# Fitting an antibody to the helical surface of Snapin

The helical site on the SNARE-associated protein Snapin posed a problem of mixed chemistry. Leucines, valines and alanines, which favor burial, lay among charged and polar side chains, which are costly to remove from water without a partner. An antibody Fv had to accommodate both kinds at once.

Snapin sequence: MAATAGLSSPAGPVDRDVFAEGLLEFLRPAVGQLDSHVHAVRESQVELREHIDSLAAELCRINEDQKVALDLDPYVKKLLNARRRVVLVNNILQNAQERLRRLSHSVGKETARRKAFLDTSSNYPHSSPSK

Starting Fv: VH: EVQLQESGPSLVKPSQTLSLTCSVTGDSSTYDGWNWIRKFPGNKLEYMGYIDYEDYTGYNPSLESRISITRDTSKNQYYLQLNSVTTEDTATYFCARTNIFGYLDYWGQGTTLTVSS VL: QAVVTQESALTTSPGETVTLTCRSSTGAVTTGNYANWVQEKPDHLFTGLIGGTSNRLPGVPARFSGSLIGDKAALTITGAQTEDEAIYFCALQYNLLNVFGGGTKLTVL

Computed backbone of the complex, before any changes:
Amino acid sequence: MAATAGLSSPAGPVDRDVFAEGLLEFLRPAVGQLDSHVHAVRESQVELREHIDSLAAELCRINEDQKVALDLDPYVKKLLNARRRVVLVNNILQNAQERLRRLSHSVGKETARRKAFLDTSSNYPHSSPSK
Amino acid sequence: EVQLQESGPSLVKPSQTLSLTCSVTGDSSTYDGWNWIRKFPGNKLEYMGYIDYEDYTGYNPSLESRISITRDTSKNQYYLQLNSVTTEDTATYFCARTNIFGYLDYWGQGTTLTVSS
Amino acid sequence: QAVVTQESALTTSPGETVTLTCRSSTGAVTTGNYANWVQEKPDHLFTGLIGGTSNRLPGVPARFSGSLIGDKAALTITGAQTEDEAIYFCALQYNLLNVFGGGTKLTVL
């Protein structure tokens, strides 16, 4: 259960709109930073997969050329299992980025809906925290 | 240097199960992956899924409830099963190899399936 | 669900350079999408050309090259020949699963 110390209960539509816009200003740069970090991790995972693939291919070539004396199959299997784990991590990260994108879109739609409502109903003051 | 050949029925009725076989000859690697792809009338390709050398499978989410890919390594054969077919499953079906890097290099000639009453 | 988009048709002449592109609905195409390019000639003759974005497959003519250009994967044919008239598909990987584009019909006149 999260504590909301420092947040006031909305008394009316204006107070709630100011609060919502303040949350948006806080969340936008945080979402951007998170997206940047996730992108950097995903790039690192792609590089790791490429190294795994290269090493596995070299072991496969050696294993086929030797035929008898050296059994590299267990090591190729370990490398390919590691590749599956890298792909899984990338899938988790991609899903996280997609959820962040959907959240940003939903917030944009709600902001536009509230603005349209206020323009047709009454004149409420809107204030956005400046960066 | 790798040859793939699809085989199976050319006509199936709606609600039946489609079963296709990919027979592989030539110089394949133990570590290759095997894929099923279909081409609809109108030239759209759909990737259906794969099976790897340890029997791990991955399926297109749109087919996941109906598809099964299996293999028999002693026969070097790979099998596609698609349950509860409809006329929307009418297509030419291909098997294709992926090498260890995931490159789709060799394809079969395809087998055309029509689903109709 | 990702959508992969290609030009529907392009026309070129023998000796000219032509570039086909492949775009992802999820954002910029990266090497992590392991782009594959395949060529389809009449009677369902499919042949792999490029894998892993830029790696030419064995036996593929040197005039074919793969790259990333901007946010897209690209197949470039340098010095197109009449036998290059075909349909070209790209595939982008998401979680080891390929998603094909709609194909580009290349005409060489």

All structures and binding outcomes here were predicted by computer, and none came from an experiment. Each variant was compared with the baseline, the best design up to that point. Residues are numbered sequentially along each chain, not by an antibody convention.

## The first loops of both chains

Replacing light-chain tyrosine 34 with valine was predicted to be deleterious. The tyrosine had rested against Snapin Arg49 and hydrogen-bonded to it, whereas the valine variant could not be placed reliably on the target. Valine lacks both ring and hydroxyl, but without a dependable structure the cause remained uncertain.

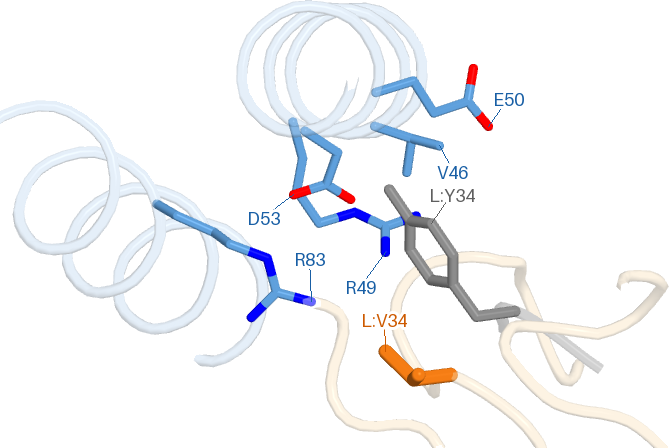
Light-chain tyrosine 34 to valine near Snapin Arg49, with the old side chain gray, the new one orange and target residues blue. Only one of the repeated predictions is pictured each time, with dashes for its possible hydrogen bonds; the text counts only contacts that most of the models share.

Heavy-chain tyrosine 31 to tryptophan, together with light-chain tyrosine 34 to proline, was predicted to be beneficial, and both entered the baseline. Tyr31 had touched Snapin Cys60, Asp73 and Val76 and hydrogen-bonded to Asp73. Tryptophan gave up that bond and Cys60 but extended to Lys77 and Leu80, while light-chain Pro34 only grazed Snapin Arg49. Among other shifts, heavy-chain Glu54 gained a salt bridge to Snapin Lys77. The broader ring plausibly covered this partly nonpolar patch better, although neither replacement was tested alone.

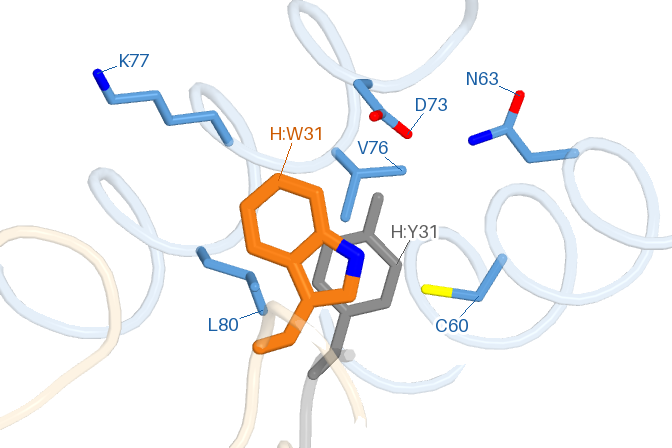
Heavy-chain tyrosine 31 to tryptophan, with Snapin Cys60, Asp73, Val76, Lys77 and Leu80.

Heavy-chain tryptophan 31 to histidine was predicted to be strongly deleterious. Tryptophan had spanned the Snapin patch from Asp73 to Leu80, but histidine yielded no dependable binding arrangement. Its smaller, more polar ring probably could not supply the same packing.

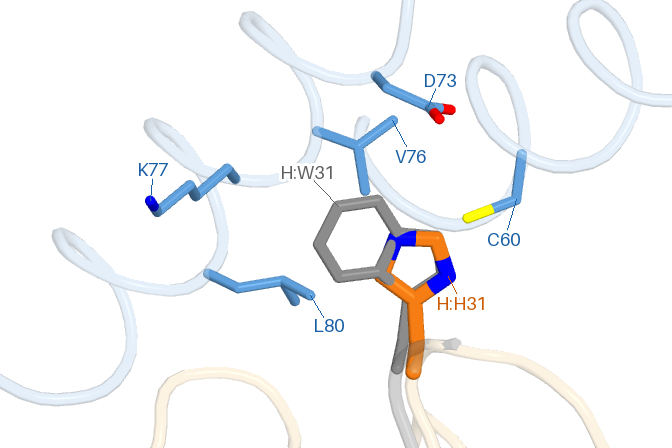
Heavy-chain tryptophan 31 to histidine, laid onto the earlier design's pose beside Snapin Asp73, Val76, Lys77 and Leu80.

## The third loops

The prediction for heavy-chain phenylalanine 101 to tyrosine was deleterious. Phenylalanine had lain against Snapin Asp53 and Ala57, with a backbone hydrogen bond to Arg83; tyrosine kept only Ala57. Heavy-chain Ile100 took over the Arg83 bond, while light-chain Asn95 lost its backbone bond to Snapin Asn91. The added hydroxyl may have shifted how the loop sat.

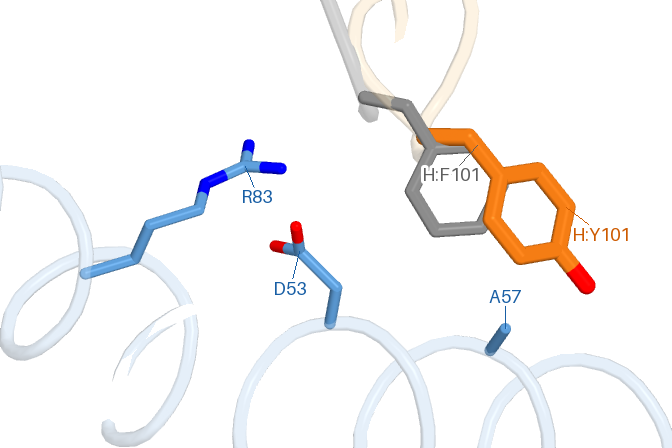
Heavy-chain phenylalanine 101 to tyrosine, with Snapin Asp53, Ala57 and Arg83.

Heavy-chain isoleucine 100 to arginine had a strongly deleterious predicted effect. Isoleucine had nestled against Snapin Leu80, and with arginine the complex became uncertain. A long, charged side chain was probably a poor match for that nonpolar spot.

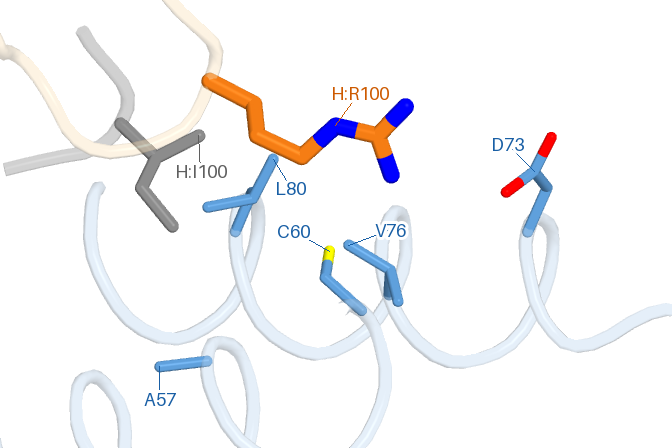
Heavy-chain isoleucine 100 to arginine, with Snapin Ala57, Cys60, Val76 and Leu80.

Combining heavy-chain isoleucine 100 to phenylalanine with light-chain asparagine 95 to phenylalanine was also predicted to be strongly deleterious. The original residues had met Snapin Leu80 and Asn91, respectively, and the variant had no trustworthy placement. Either ring might have been too bulky for its position.

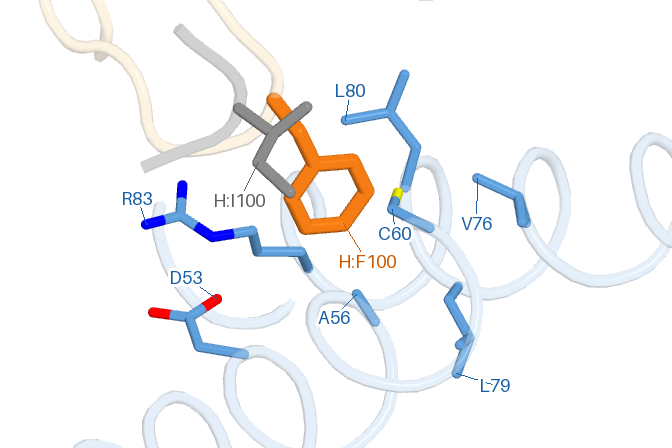
Heavy-chain isoleucine 100 to phenylalanine, with Snapin Ala56, Cys60, Leu80 and Arg83.

Heavy-chain phenylalanine 101 to glutamate, paired with light-chain tyrosine 94 to leucine, was computed to be strongly deleterious. Phe101 had contacted Snapin Asp53 and Ala57, and Tyr94 had leaned on Snapin Gln94; the new contacts could not be assigned reliably. Repulsion between glutamate and Asp53 was one plausible cause, and the loss of either ring another.

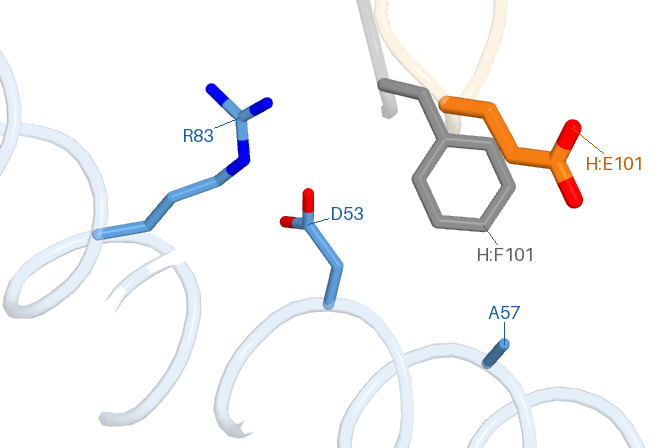
Heavy-chain phenylalanine 101 to glutamate, laid onto the earlier design's pose beside Snapin Asp53, Ala57 and Arg83.

## The light-chain edge near Snapin Glu50

Light-chain threonine 31 to lysine was predicted to be strongly beneficial and joined the baseline. Threonine had made a backbone hydrogen bond to Snapin Arg49, whereas lysine merely brushed Val46 and Glu50. Elsewhere, light-chain Gln93 gained a hydrogen bond to Arg49, and the bond to Snapin Arg83 passed from heavy-chain Phe101 to Ile100. A positive charge near Glu50 may have helped, but such faint contacts did not explain so large a gain.

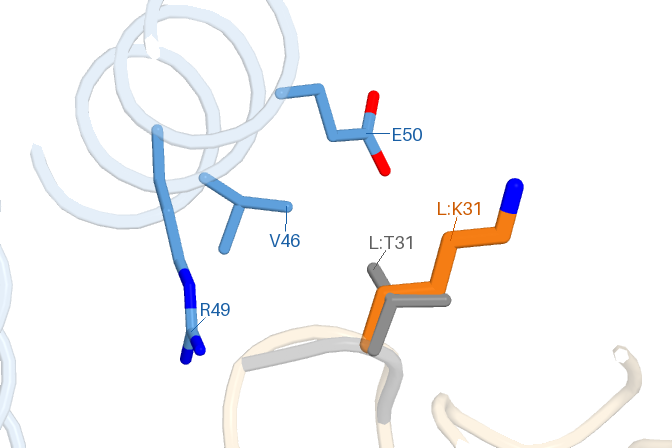
Light-chain threonine 31 to lysine, with Snapin Val46, Arg49 and Glu50.

## The second heavy-chain loop

A variant carrying heavy-chain tyrosine 53 to tryptophan and light-chain glutamine 93 to arginine was predicted to be deleterious. Tryptophan preserved the packing against Snapin Leu80 but lost tyrosine's hydrogen bonds to the side chain and backbone of Asn81. Arginine lost glutamine's bond to Snapin Arg49 and found no lasting partner. Either loss could have accounted for the result.

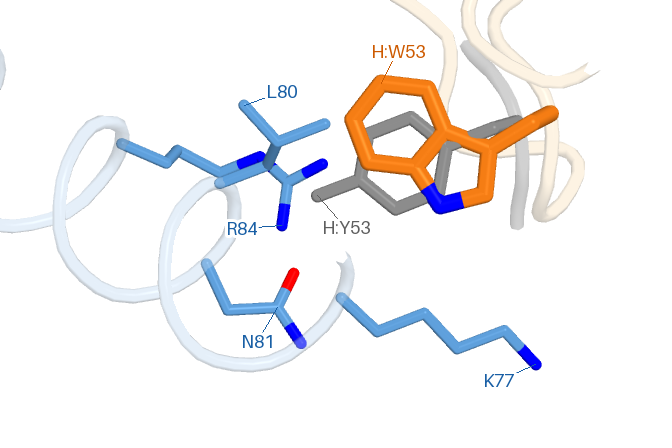
Heavy-chain tyrosine 53 to tryptophan, with Snapin Lys77, Leu80, Asn81 and Arg84.

For heavy-chain tyrosine 53 to glutamate, the prediction was strongly deleterious. Glutamate formed a salt bridge with Snapin Arg84 but abandoned Leu80 and Asn81, and light-chain contacts with Snapin Gln94 disappeared. Heavy-chain Asp52 and Glu54 already paired with Arg84, so another acid probably added little while crowding negative charges together.

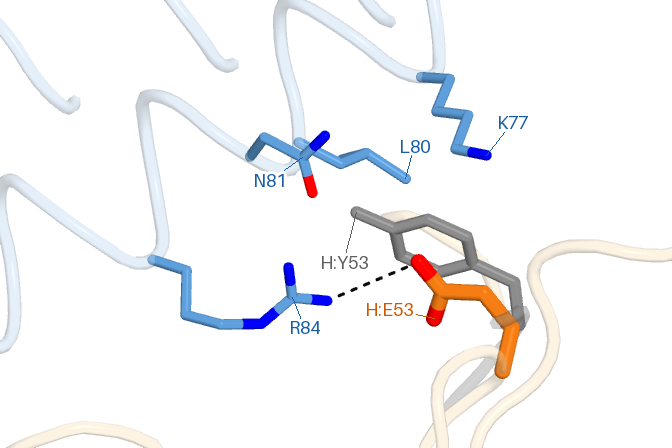
Heavy-chain tyrosine 53 to glutamate, with Snapin Lys77, Leu80, Asn81 and Arg84.

## Along Snapin from Arg83 to Asn91

Heavy-chain glycine 102 to leucine and light-chain asparagine 95 to glycine were together predicted to be beneficial, and both were carried forward. Leucine reached Snapin Arg83 from a position that had made no stable contact. Gly95 exchanged asparagine's packing against Snapin Leu88 and Asn91 for a backbone hydrogen bond to Asn91, and light-chain Leu96 settled against Leu88. Filling a gap in one loop and trimming the other may have improved the fit, but their contributions could not be separated.

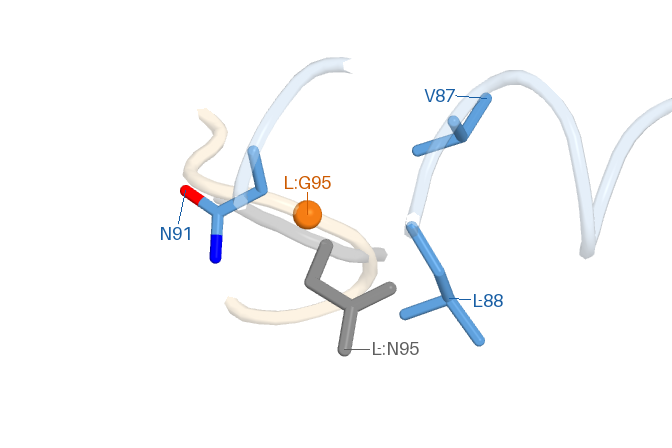
Light-chain asparagine 95 to glycine, with Snapin Val87, Leu88 and Asn91.

Light-chain lysine 31 to tyrosine, with light-chain glycine 95 to asparagine, was predicted to be deleterious. Tyrosine, like lysine, only skimmed Snapin Val46 and Glu50. Asparagine resumed its earlier packing, while the backbone bond to Snapin Asn91 and the contact between light-chain Leu96 and Snapin Leu88 were lost. This was consistent with a preference for glycine, though removing lysine's charge may also have mattered.

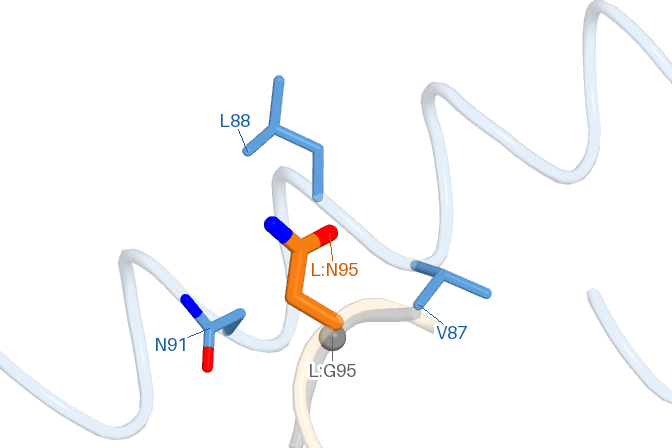
Light-chain glycine 95 to asparagine, with Snapin Val87, Leu88 and Asn91.

## Heavy-chain contacts with Snapin Asp53 and Arg84

Heavy-chain phenylalanine 101 to isoleucine was predicted to be neutral and was not retained. Isoleucine stayed against Snapin Asp53 but lost the Ala57 contact and a backbone hydrogen bond to Arg49. Taken with the earlier tyrosine and glutamate variants, this suggested that nonpolar character mattered more here than an aromatic ring.

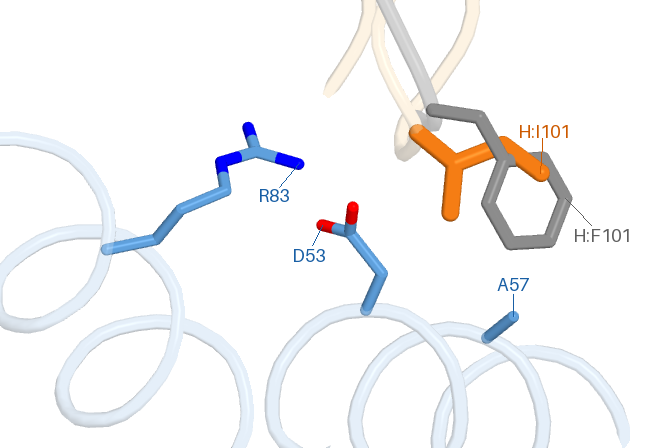
Heavy-chain phenylalanine 101 to isoleucine, with Snapin Asp53, Ala57 and Arg83.

Changing heavy-chain tyrosine 56 to arginine gave a neutral prediction, so the baseline stood. Both residues lay against Snapin Arg84, and arginine added a hydrogen bond to Asn81 while bringing like charges close. Heavy-chain Tyr50 gained a bond to Arg84, but heavy-chain Tyr53 lost bonds to that residue and to the target backbone. Gains and losses apparently canceled.

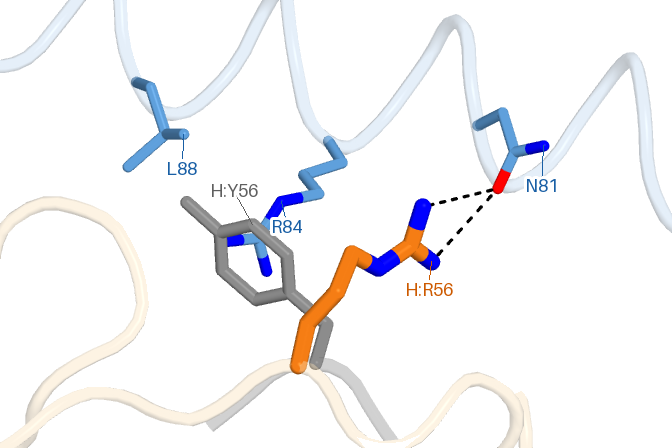
Heavy-chain tyrosine 56 to arginine, with Snapin Asn81, Arg84 and Leu88.

## The first light-chain loop and Snapin Glu98

Light-chain threonine 26 to tyrosine plus light-chain lysine 31 to leucine was predicted to be neutral, and neither was kept. Tyrosine retained threonine's contact with Snapin Glu98 and added Gln94, while leucine stayed as loosely engaged with Val46 and Glu50 as lysine had been. Either the positive charge was dispensable or the new packing offset its loss.

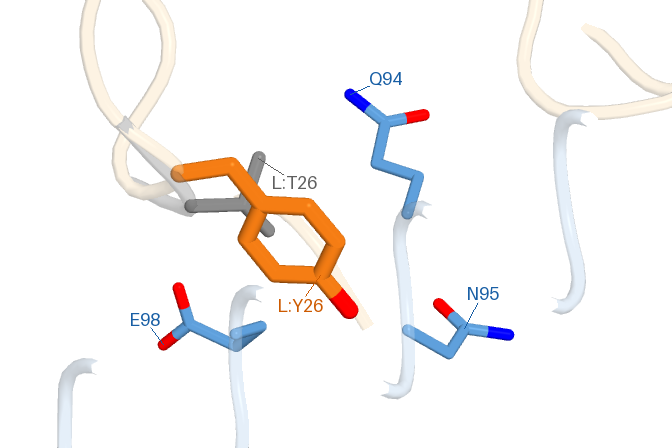
Light-chain threonine 26 to tyrosine, with Snapin Gln94, Asn95 and Glu98.

## The whole interface

The best design carried heavy-chain Trp31 and Leu102 with light-chain Lys31, Pro34 and Gly95. It was predicted to bind far better than the starting Fv, and its interface was modeled with confidence.

Final Fv: VH: EVQLQESGPSLVKPSQTLSLTCSVTGDSSTWDGWNWIRKFPGNKLEYMGYIDYEDYTGYNPSLESRISITRDTSKNQYYLQLNSVTTEDTATYFCARTNIFLYLDYWGQGTTLTVSS VL: QAVVTQESALTTSPGETVTLTCRSSTGAVTKGNPANWVQEKPDHLFTGLIGGTSNRLPGVPARFSGSLIGDKAALTITGAQTEDEAIYFCALQYGLLNVFGGGTKLTVL

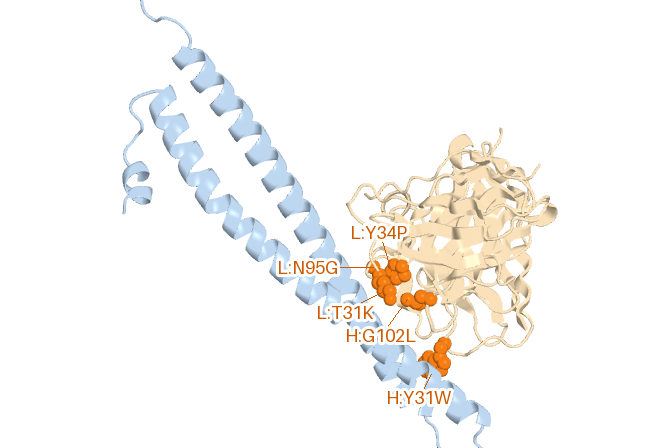
The final complex, with Snapin pale blue, the Fv pale orange and side chains that differ from the start as orange spheres.

The predictions favored nonpolar cover around Snapin Leu80, supplied by a broad ring at heavy-chain position 31 and a branched aliphatic side chain at 100. Next to these, heavy-chain position 101 accepted phenylalanine or isoleucine, and Leu102 lay against Snapin Arg83. Polar partners bordered this core: heavy-chain Tyr53 hydrogen-bonded to Snapin Asn81, and the acidic pair of heavy-chain Asp52 and Glu54 served Snapin Lys77 and Arg84.

In the light chain, the favored design placed Tyr94 against Snapin Gln94, a minimal side chain at 95 beside Snapin Asn91, and Leu96 over Snapin Val87 and Leu88. Lysine was much preferred to threonine at light-chain position 31, although its charge was not shown to be essential.

The predictions argued against a small polar ring at heavy-chain position 31, a positive charge at 100, added polarity at 101, or trading the packing and hydrogen bonds of Tyr53 for one more salt bridge.